# A helical minibinder against a Paenibacillus 4'-phosphopantetheinyl transferase

Our target is a 4'-phosphopantetheinyl transferase from Paenibacillus: MINIQVLRIPAEIPNEVWHWLLALVSAERRQQAARFVHQADAYRSVLGEALARVTLGKWTGSRPGDLVFIRNTYGKPSLISHPDLPFNVSHSGDWVAVISGGEAPLGVDVEKISPIDMTIAERFFTPLESQNLAAESAEQQLETFYQLWTLKESYIKAIGMGLSMPLNSFSMLRGMDGHWYCPEAPTYQFLSQRLDEGHMLAATGSVAMELPTQPDVITIEELYSFILCM

We start from this 84-residue minibinder: SGAGEQARKEARRKELMREFDAFFAEMDVEYVPLEARLAELEALYDGGSKDIARQIAEVMAQLIPLNRKDRRVFQQFLRKVQAL

In silico complex, binder last:
């Protein structure tokens, strides 16, 4: 019942497809997209909302363009018409991700993997996480950093507290079976998935629900075909 | 060339890291005393004192917006690094 859908953002979107995407999203999103300096930011912003609208339209039977979003005090969006339908959106680099369905809470985070100074981990990760990270080879540390970061962000997004919860107040640990877990949140389960050579995905859901073992990949052509058929 | 481009990217990452470190040093001027005060109050708190509980709540209310700013600044830093 929980779905995770991901879409790779193309380098160029044909003008006709872009105009359909702009017409699908809110007026506020269109205005924001027009103000971005970089095309990639505009693409991520618009495609994030478009993928969410198509995904939620399938859940609700509503036309994607008719859906209305509201945000809580931490910025987490929900549908006015279906306040009990959980979902969460993330985008970074060349990817957009949407987790949806089942029962709350749900969270998703995607991040482009870029070189970073590992000393930053001491500020945001627990001492145990930092110790585990430091024990790895330099080659492996970058991947593990983004696994930890995306896992922790996906959890925070699931519980809906936004930027208020300190990242160093809970640990993401890998068990002997290779599954990630959080001792401070034993009722939650997690997915960590490398999307490609340069992007990491993480997702959080309740252990009471079945979390997918991998995301469904949606192409931009599939996305706009749904828009046109509605 | 690729070697020259990577050297420029690395120099910019170091510059961004220095800016990030300077921001956190400045932020810690405010943040560290509040954390120390919270620890002191928690050591004094016996579960029943309404005055100590109120002081804890006041310190926590000051820490929450600093935690938000800390994460927001880091997310902005990360986006800049990812754009290189």
């Amino acid at each position: 019942m929980i779905n995770i859908q991901v879409l790779r953002i193309p380098a160029e979107i044909p003008n006709e497809v872009w105009h359909w995407l702009l017409a699908l999203v809110s007026a506020e999103r269109r205005q924001q997209a027009a103000r971005f300096v970089h095309q990639a930011d505009a693409y991520r912003s618009v495609l994030g909302e478009a993928l969410a609208r198509v995904t939620l339209g399938k859940w609700t039977g509503s036309r994607p363009g008719d859906l209305v979003f509201i945000r809580n005090t931490y910025g987490k969006p929900s549908l006015i018409s279906h306040p009990d339908l959980p979902f969460n959106v993330s985008h970074s680099g060349d990817w957009v991700a949407v987790i949806s369905g089942g029962e709350a809470p749900l969270g998703v985070d995607v991040e482009k993997i870029s070189p970073i100074d590992m000393t930053i981990a001491e500020r945001f990760f627990t001492p145990l996480e930092s110790q585990n990270l430091a024990a790895e080879s330099a080659e492996q540390q970058l991947e593990t950093f983004y696994q930890l970061w995306t896992l922790k962000e996906s959890y925070i997004k699931a519980i809906g507290m936004g930027l208020s919860m300190p990242l160093n107040s809970f640990s993401m640990l890998r068990g002997m079976d290779g599954h990630w877990y959080c001792p401070e949140a034993p009722t939650y389960q997690f997915l960590s998935q490398r999307l490609d050579e340069g992007h990491m995905l993480a997702a959080t859901g309740s252990v009471a629900m079945e979390l997918p073992t991998q995301p469904d990949v949606i192409t931009i052509e599939e996305l706009y075909s749904f828009i046109l058929c509605m | 060339s690729g070697a020259g481009e990577q050297a420029r990217k690395e120099a910019r990452r170091k510059e961004l890291m220095r800016e990030f470190d300077a921001f956190f040093a400045e932020m810690d001027v405010e943040y560290v005393p509040l954390e120390a005060r919270l620890a002191e109050l928690e050591a004094l708190y016996d579960g029943g004192s309404k005055d100590i509980a109120r002081q804890i709540a006041e310190v926590m209310a000051q820490l929450i917006p600093l935690n938000r700013k800390d994460r927001r600044v880091f997310q902005q830093f990360l986006r800049k690094v990812q754009a290189l």

Let's begin with the site. The target offers a hydrophobic surface built from Ile116, Ile120, Phe124, Tyr146 and Trp149. Around it lie the charged Glu111, Arg123 and Glu153, and a loop running from Met161 to Leu167. The binder meets this site with two helices.

Each round makes a mutation in the best design so far, which we'll call the working design. All the structures and binding effects here are computed, and none has been measured.

## The second helix near its tip

We open with Gln82Asp. The binder's Gln82 hydrogen-bonds to the target's Glu111 and to Lys112, which it also rests against. Under this variant, interaction with the target is predicted to be strongly disfavoured, so we keep glutamine. No reliable bound structure emerges, but aspartate is shorter, cannot donate a side-chain hydrogen bond, and would plausibly be repelled by Glu111.

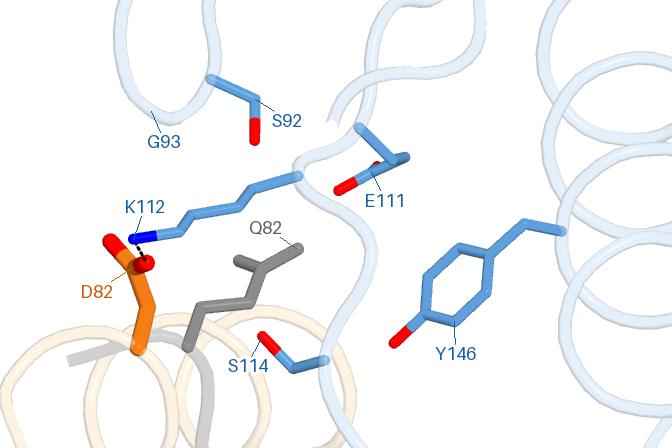
Gln82Asp near target Glu111 and Lys112, with the old side chain gray, the new one orange and target residues blue. Here and below, any dashes link polar atoms that lie close in one sampled model; some don't hold up in repeat predictions, and the text doesn't count them.

Next is Leu78Phe, a turn back along the helix, where leucine sits against the target's Tyr146 and Trp149. In the model, this variant engages the target far less strongly than the working design does. Its placement is uncertain, so we can only suspect that the ring is too bulky.

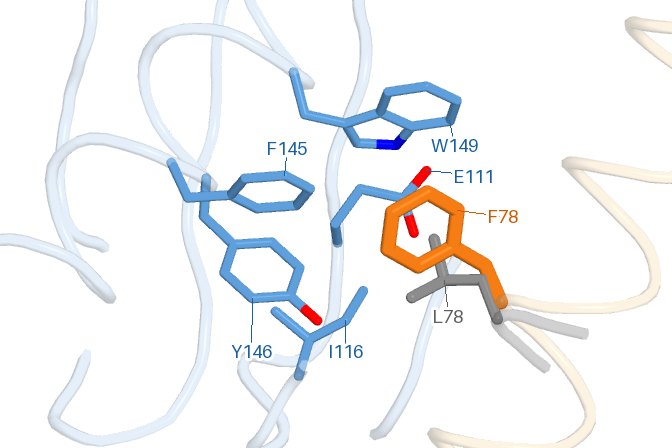
Leu78Phe among target Ile116, Phe145, Tyr146 and Trp149.

## Along the hydrophobic surface and its edges

Phe24Tyr takes us to the first helix, where phenylalanine touches the target's Arg123 and Phe124. The predicted effect on binding, judged against the working design, is a reduction. We have no dependable new contacts to inspect, though the added hydroxyl may be costly to bury.

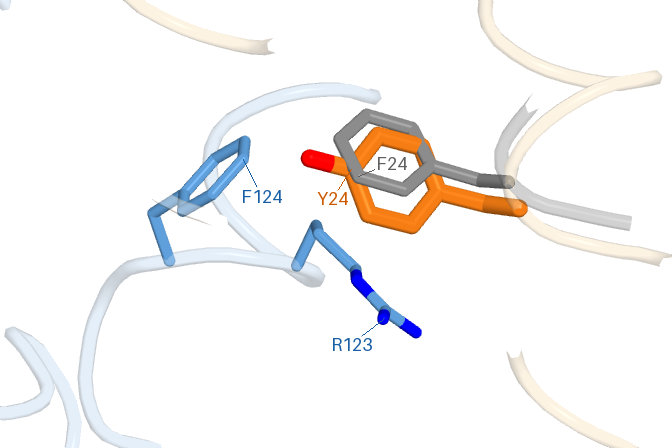
Phe24Tyr beside target Arg123 and Phe124.

On the same helix, Arg13Ile replaces an arginine that lies against the target's Pro115. There is reason to expect that it makes binding weaker. The model settles on no clear arrangement; perhaps a short, branched side chain cannot reach the proline as arginine does.

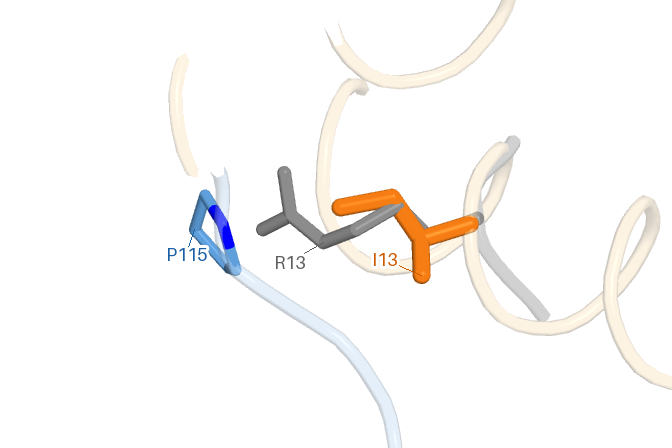
Arg13Ile beside target Pro115.

Leu78Asp returns to the binder leucine that meets the target's Tyr146 and Trp149. It is predicted to weaken binding greatly. Again the bound structure is unresolved, but pulling a carboxylate out of water and against aromatic rings is usually expensive. Taken with phenylalanine, this suggests that both size and hydrophobicity matter here.

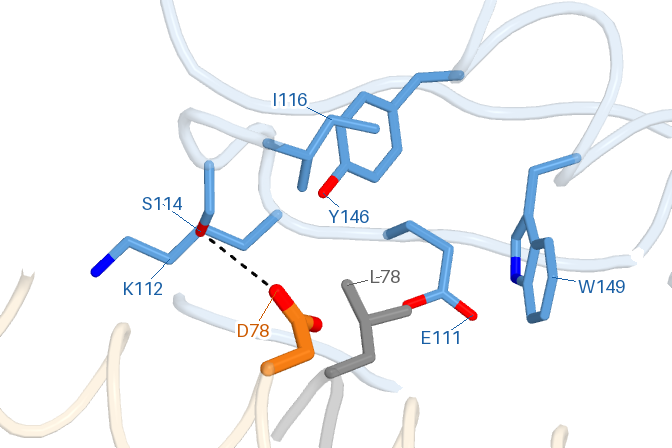
Leu78Asp near target Glu111, Tyr146 and Trp149.

Now Arg13Met, another replacement for the binder's contact with target Pro115. In the prediction, this variant performs worse than the working design, and it cannot be placed with confidence. Methionine is long and flexible, so reach alone seems an incomplete explanation. Both replacements remove a positive charge, which may be what counts.

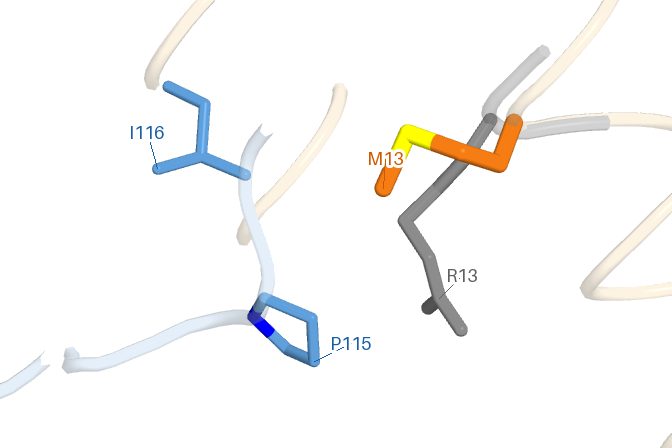
Arg13Met, laid onto the earlier design's pose, near target Pro115 and Ile116.

Phe77Glu changes a second-helix ring that covers the target's Ile116 and Ile120. With this mutation, interaction is expected to be heavily disfavoured. There is no trustworthy geometry, but a charged group would probably be a poor partner for isoleucines. Our working design is still the starting sequence.

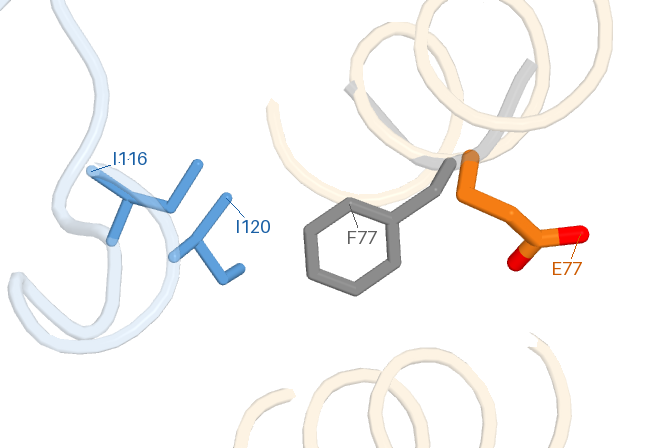
Phe77Glu beside target Ile116 and Ile120.

## Around the target's Glu153 and the neighbouring loop

Consider Arg71His, on the second helix. The arginine forms a salt bridge with the target's Glu153, hydrogen-bonds to the backbone of Gly162, and leans on Ile156, Leu163 and Leu167. As modelled, the variant engages the target far more strongly than the working design does, and we carry it forward.

Histidine gives up the salt bridge and the backbone bond, yet it hydrogen-bonds to Glu153, nestles against it and keeps those hydrophobic neighbours. The binder's Asn67 also gains contact with target Met165. A compact polar ring probably fits this partly hydrophobic spot better than a long, charged chain.

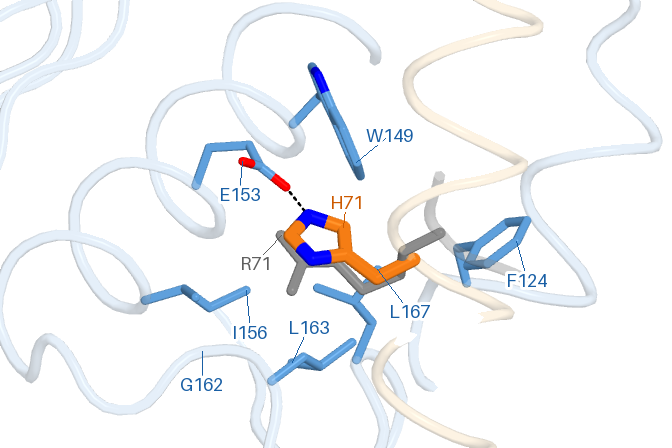
Arg71His among target Glu153, Ile156, Leu163 and Leu167.

One turn away, we try Asn67Trp. The asparagine now hydrogen-bonds to the backbone of target Ser164 and touches Met165 and Pro166. The computed effect on binding is an improvement, so tryptophan joins the working design.

That hydrogen bond disappears, and the ring lies across all of Ser164, Met165 and Pro166. Meanwhile the binder's Arg68 gains a hydrogen bond to the backbone of target Leu163 and loses touch with target Tyr74. Broader coverage of the loop seems to outweigh the losses.

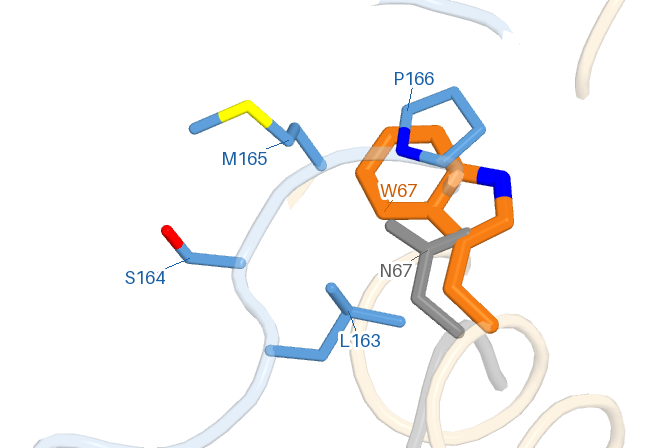
Asn67Trp beside target Ser164, Met165 and Pro166.

Met60Arg sits earlier on that helix, where methionine only grazes the target's Ser164. We have reason to expect stronger binding from this mutation, and we keep it too. Arginine donates a hydrogen bond to the Ser164 backbone, which likely secures the loop, even though the binder's Phe24 loses contact with target Phe124.

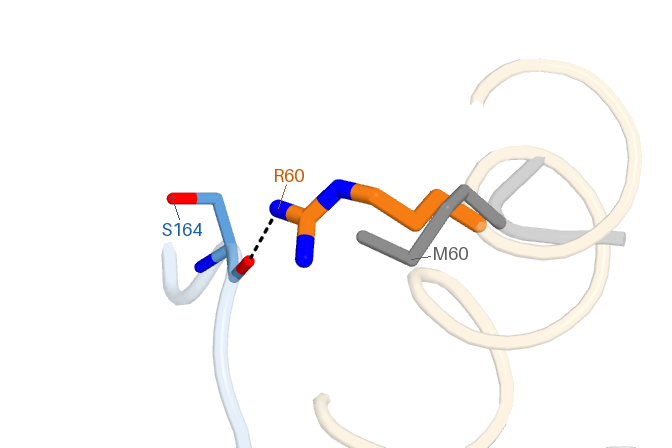
Met60Arg beside target Ser164.

## Around the target's Asp117, Arg123 and Trp149

Met17Glu alters a first-helix residue resting on the target's Asp117 and Ile120. It leaves predicted binding about unchanged, so methionine stays. Glutamate keeps both contacts and hydrogen-bonds to the Asp117 backbone, but it also brings like charges together, and the binder's His71 loses contact with target Ile156. These effects may cancel.

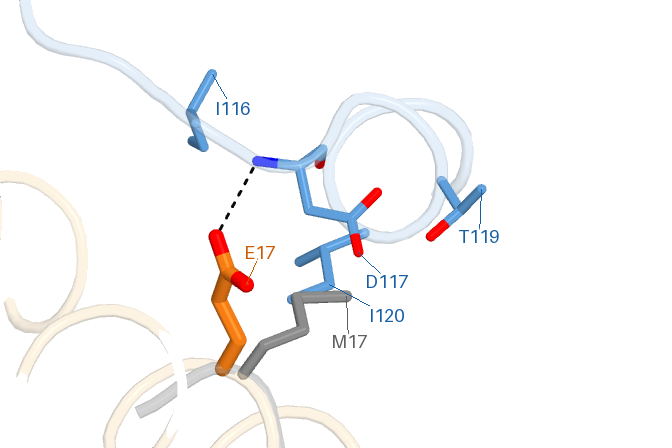
Met17Glu near target Asp117 and Ile120.

A turn along, Asp21Met replaces a binder residue with no lasting target contact. The variant is predicted to perform on par with the working design, and we leave it behind. Methionine finds no steady partner either, which probably explains the result. The binder's Phe24 regains target Phe124 without evident benefit.

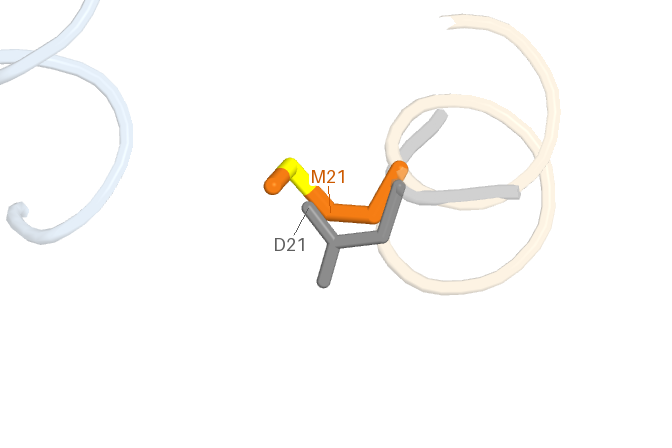
Asp21Met, with no target residue close enough to be drawn.

On the second helix, Asp70Glu lengthens an acid that forms a salt bridge with target Arg123 and touches Phe124. Under this variant, interaction is expected to be essentially unaffected, and we retain aspartate. Glutamate makes the same contacts, suggesting that either length will serve.

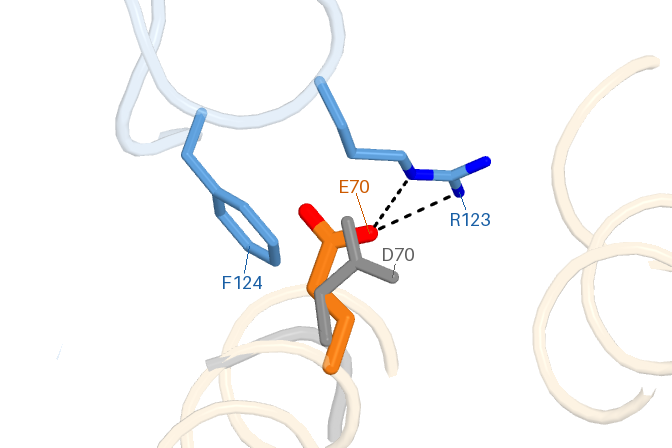
Asp70Glu beside target Arg123 and Phe124.

We revisit Leu78Phe, now with Arg60, Trp67 and His71 in the binder. Leucine still meets the target's Tyr146 and Trp149. The modelled variant engages the target less strongly than the working design does, so leucine remains.

This time we can inspect the contacts. The ring keeps target Trp149 but trades Tyr146 for Ile116 and Phe145, while the binder's Phe74 loses Ile116. The larger side chain appears to disturb its neighbour's packing.

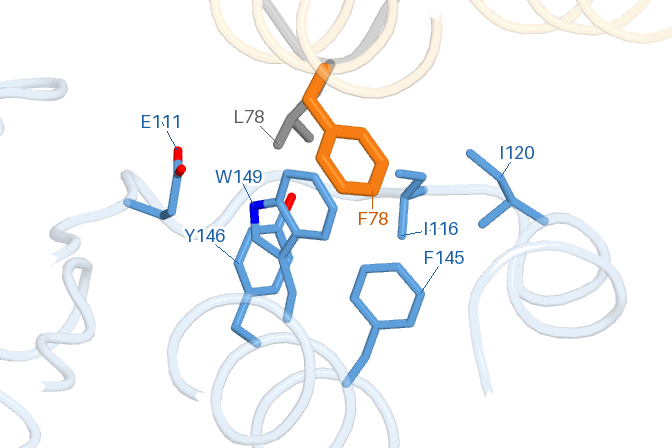
Leu78Phe among target Ile116, Ile120, Phe145, Tyr146 and Trp149.

Met27Gln changes a first-helix methionine that just brushes the target's Arg123. Its predicted effect on binding is roughly neutral, and the working design stands. Glutamine makes equally slight contact. Elsewhere, binder Phe24 regains target Phe124, while binder Arg68 and His71 lose target Gly162 and Ile156, respectively. The position seems peripheral.

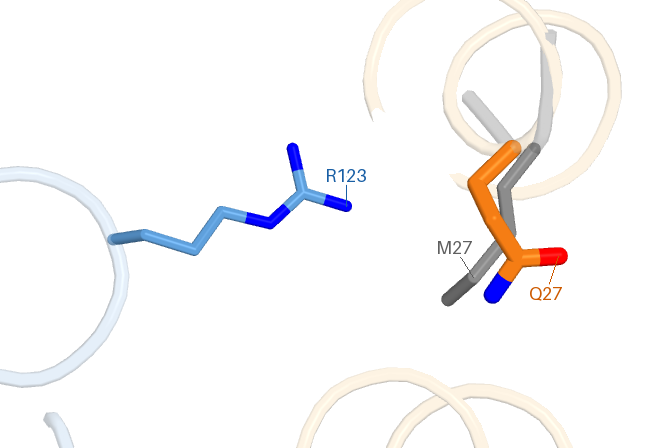
Met27Gln beside target Arg123.

## The interface as a whole

The best design overall carries Met60Arg + Asn67Trp + Arg71His. It is predicted to bind far better than the start, with a confidently modelled interface.

Here is its sequence: SGAGEQARKEARRKELMREFDAFFAEMDVEYVPLEARLAELEALYDGGSKDIARQIAEVRAQLIPLWRKDHRVFQQFLRKVQAL

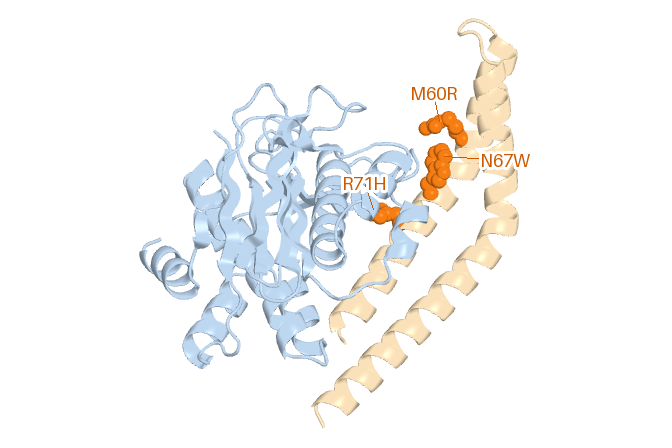
The whole final complex, with the target pale blue, the binder pale orange and side chains that differ from the start as orange spheres.

So what does this target want from a binder? Near its Glu153, the predictions favour histidine at binder position 71, compact and able to hydrogen-bond. Along the target loop, they favour a broad aromatic ring at position 67 and a long hydrogen-bond donor at 60.

Over the hydrophobic surface, they favour keeping the binder's Phe77 and moderately sized Leu78. Its Phe20 and Phe74 also pack there, though neither is tested. At the edges, they favour the binder's Arg13, Phe24 and hydrogen-bonding Gln82, while positions 17, 21, 27 and 70 tolerate the replacements tried.

They argue against acids at binder positions 77, 78 and 82, phenylalanine at 78, an added hydroxyl at 24, and isoleucine or methionine at 13.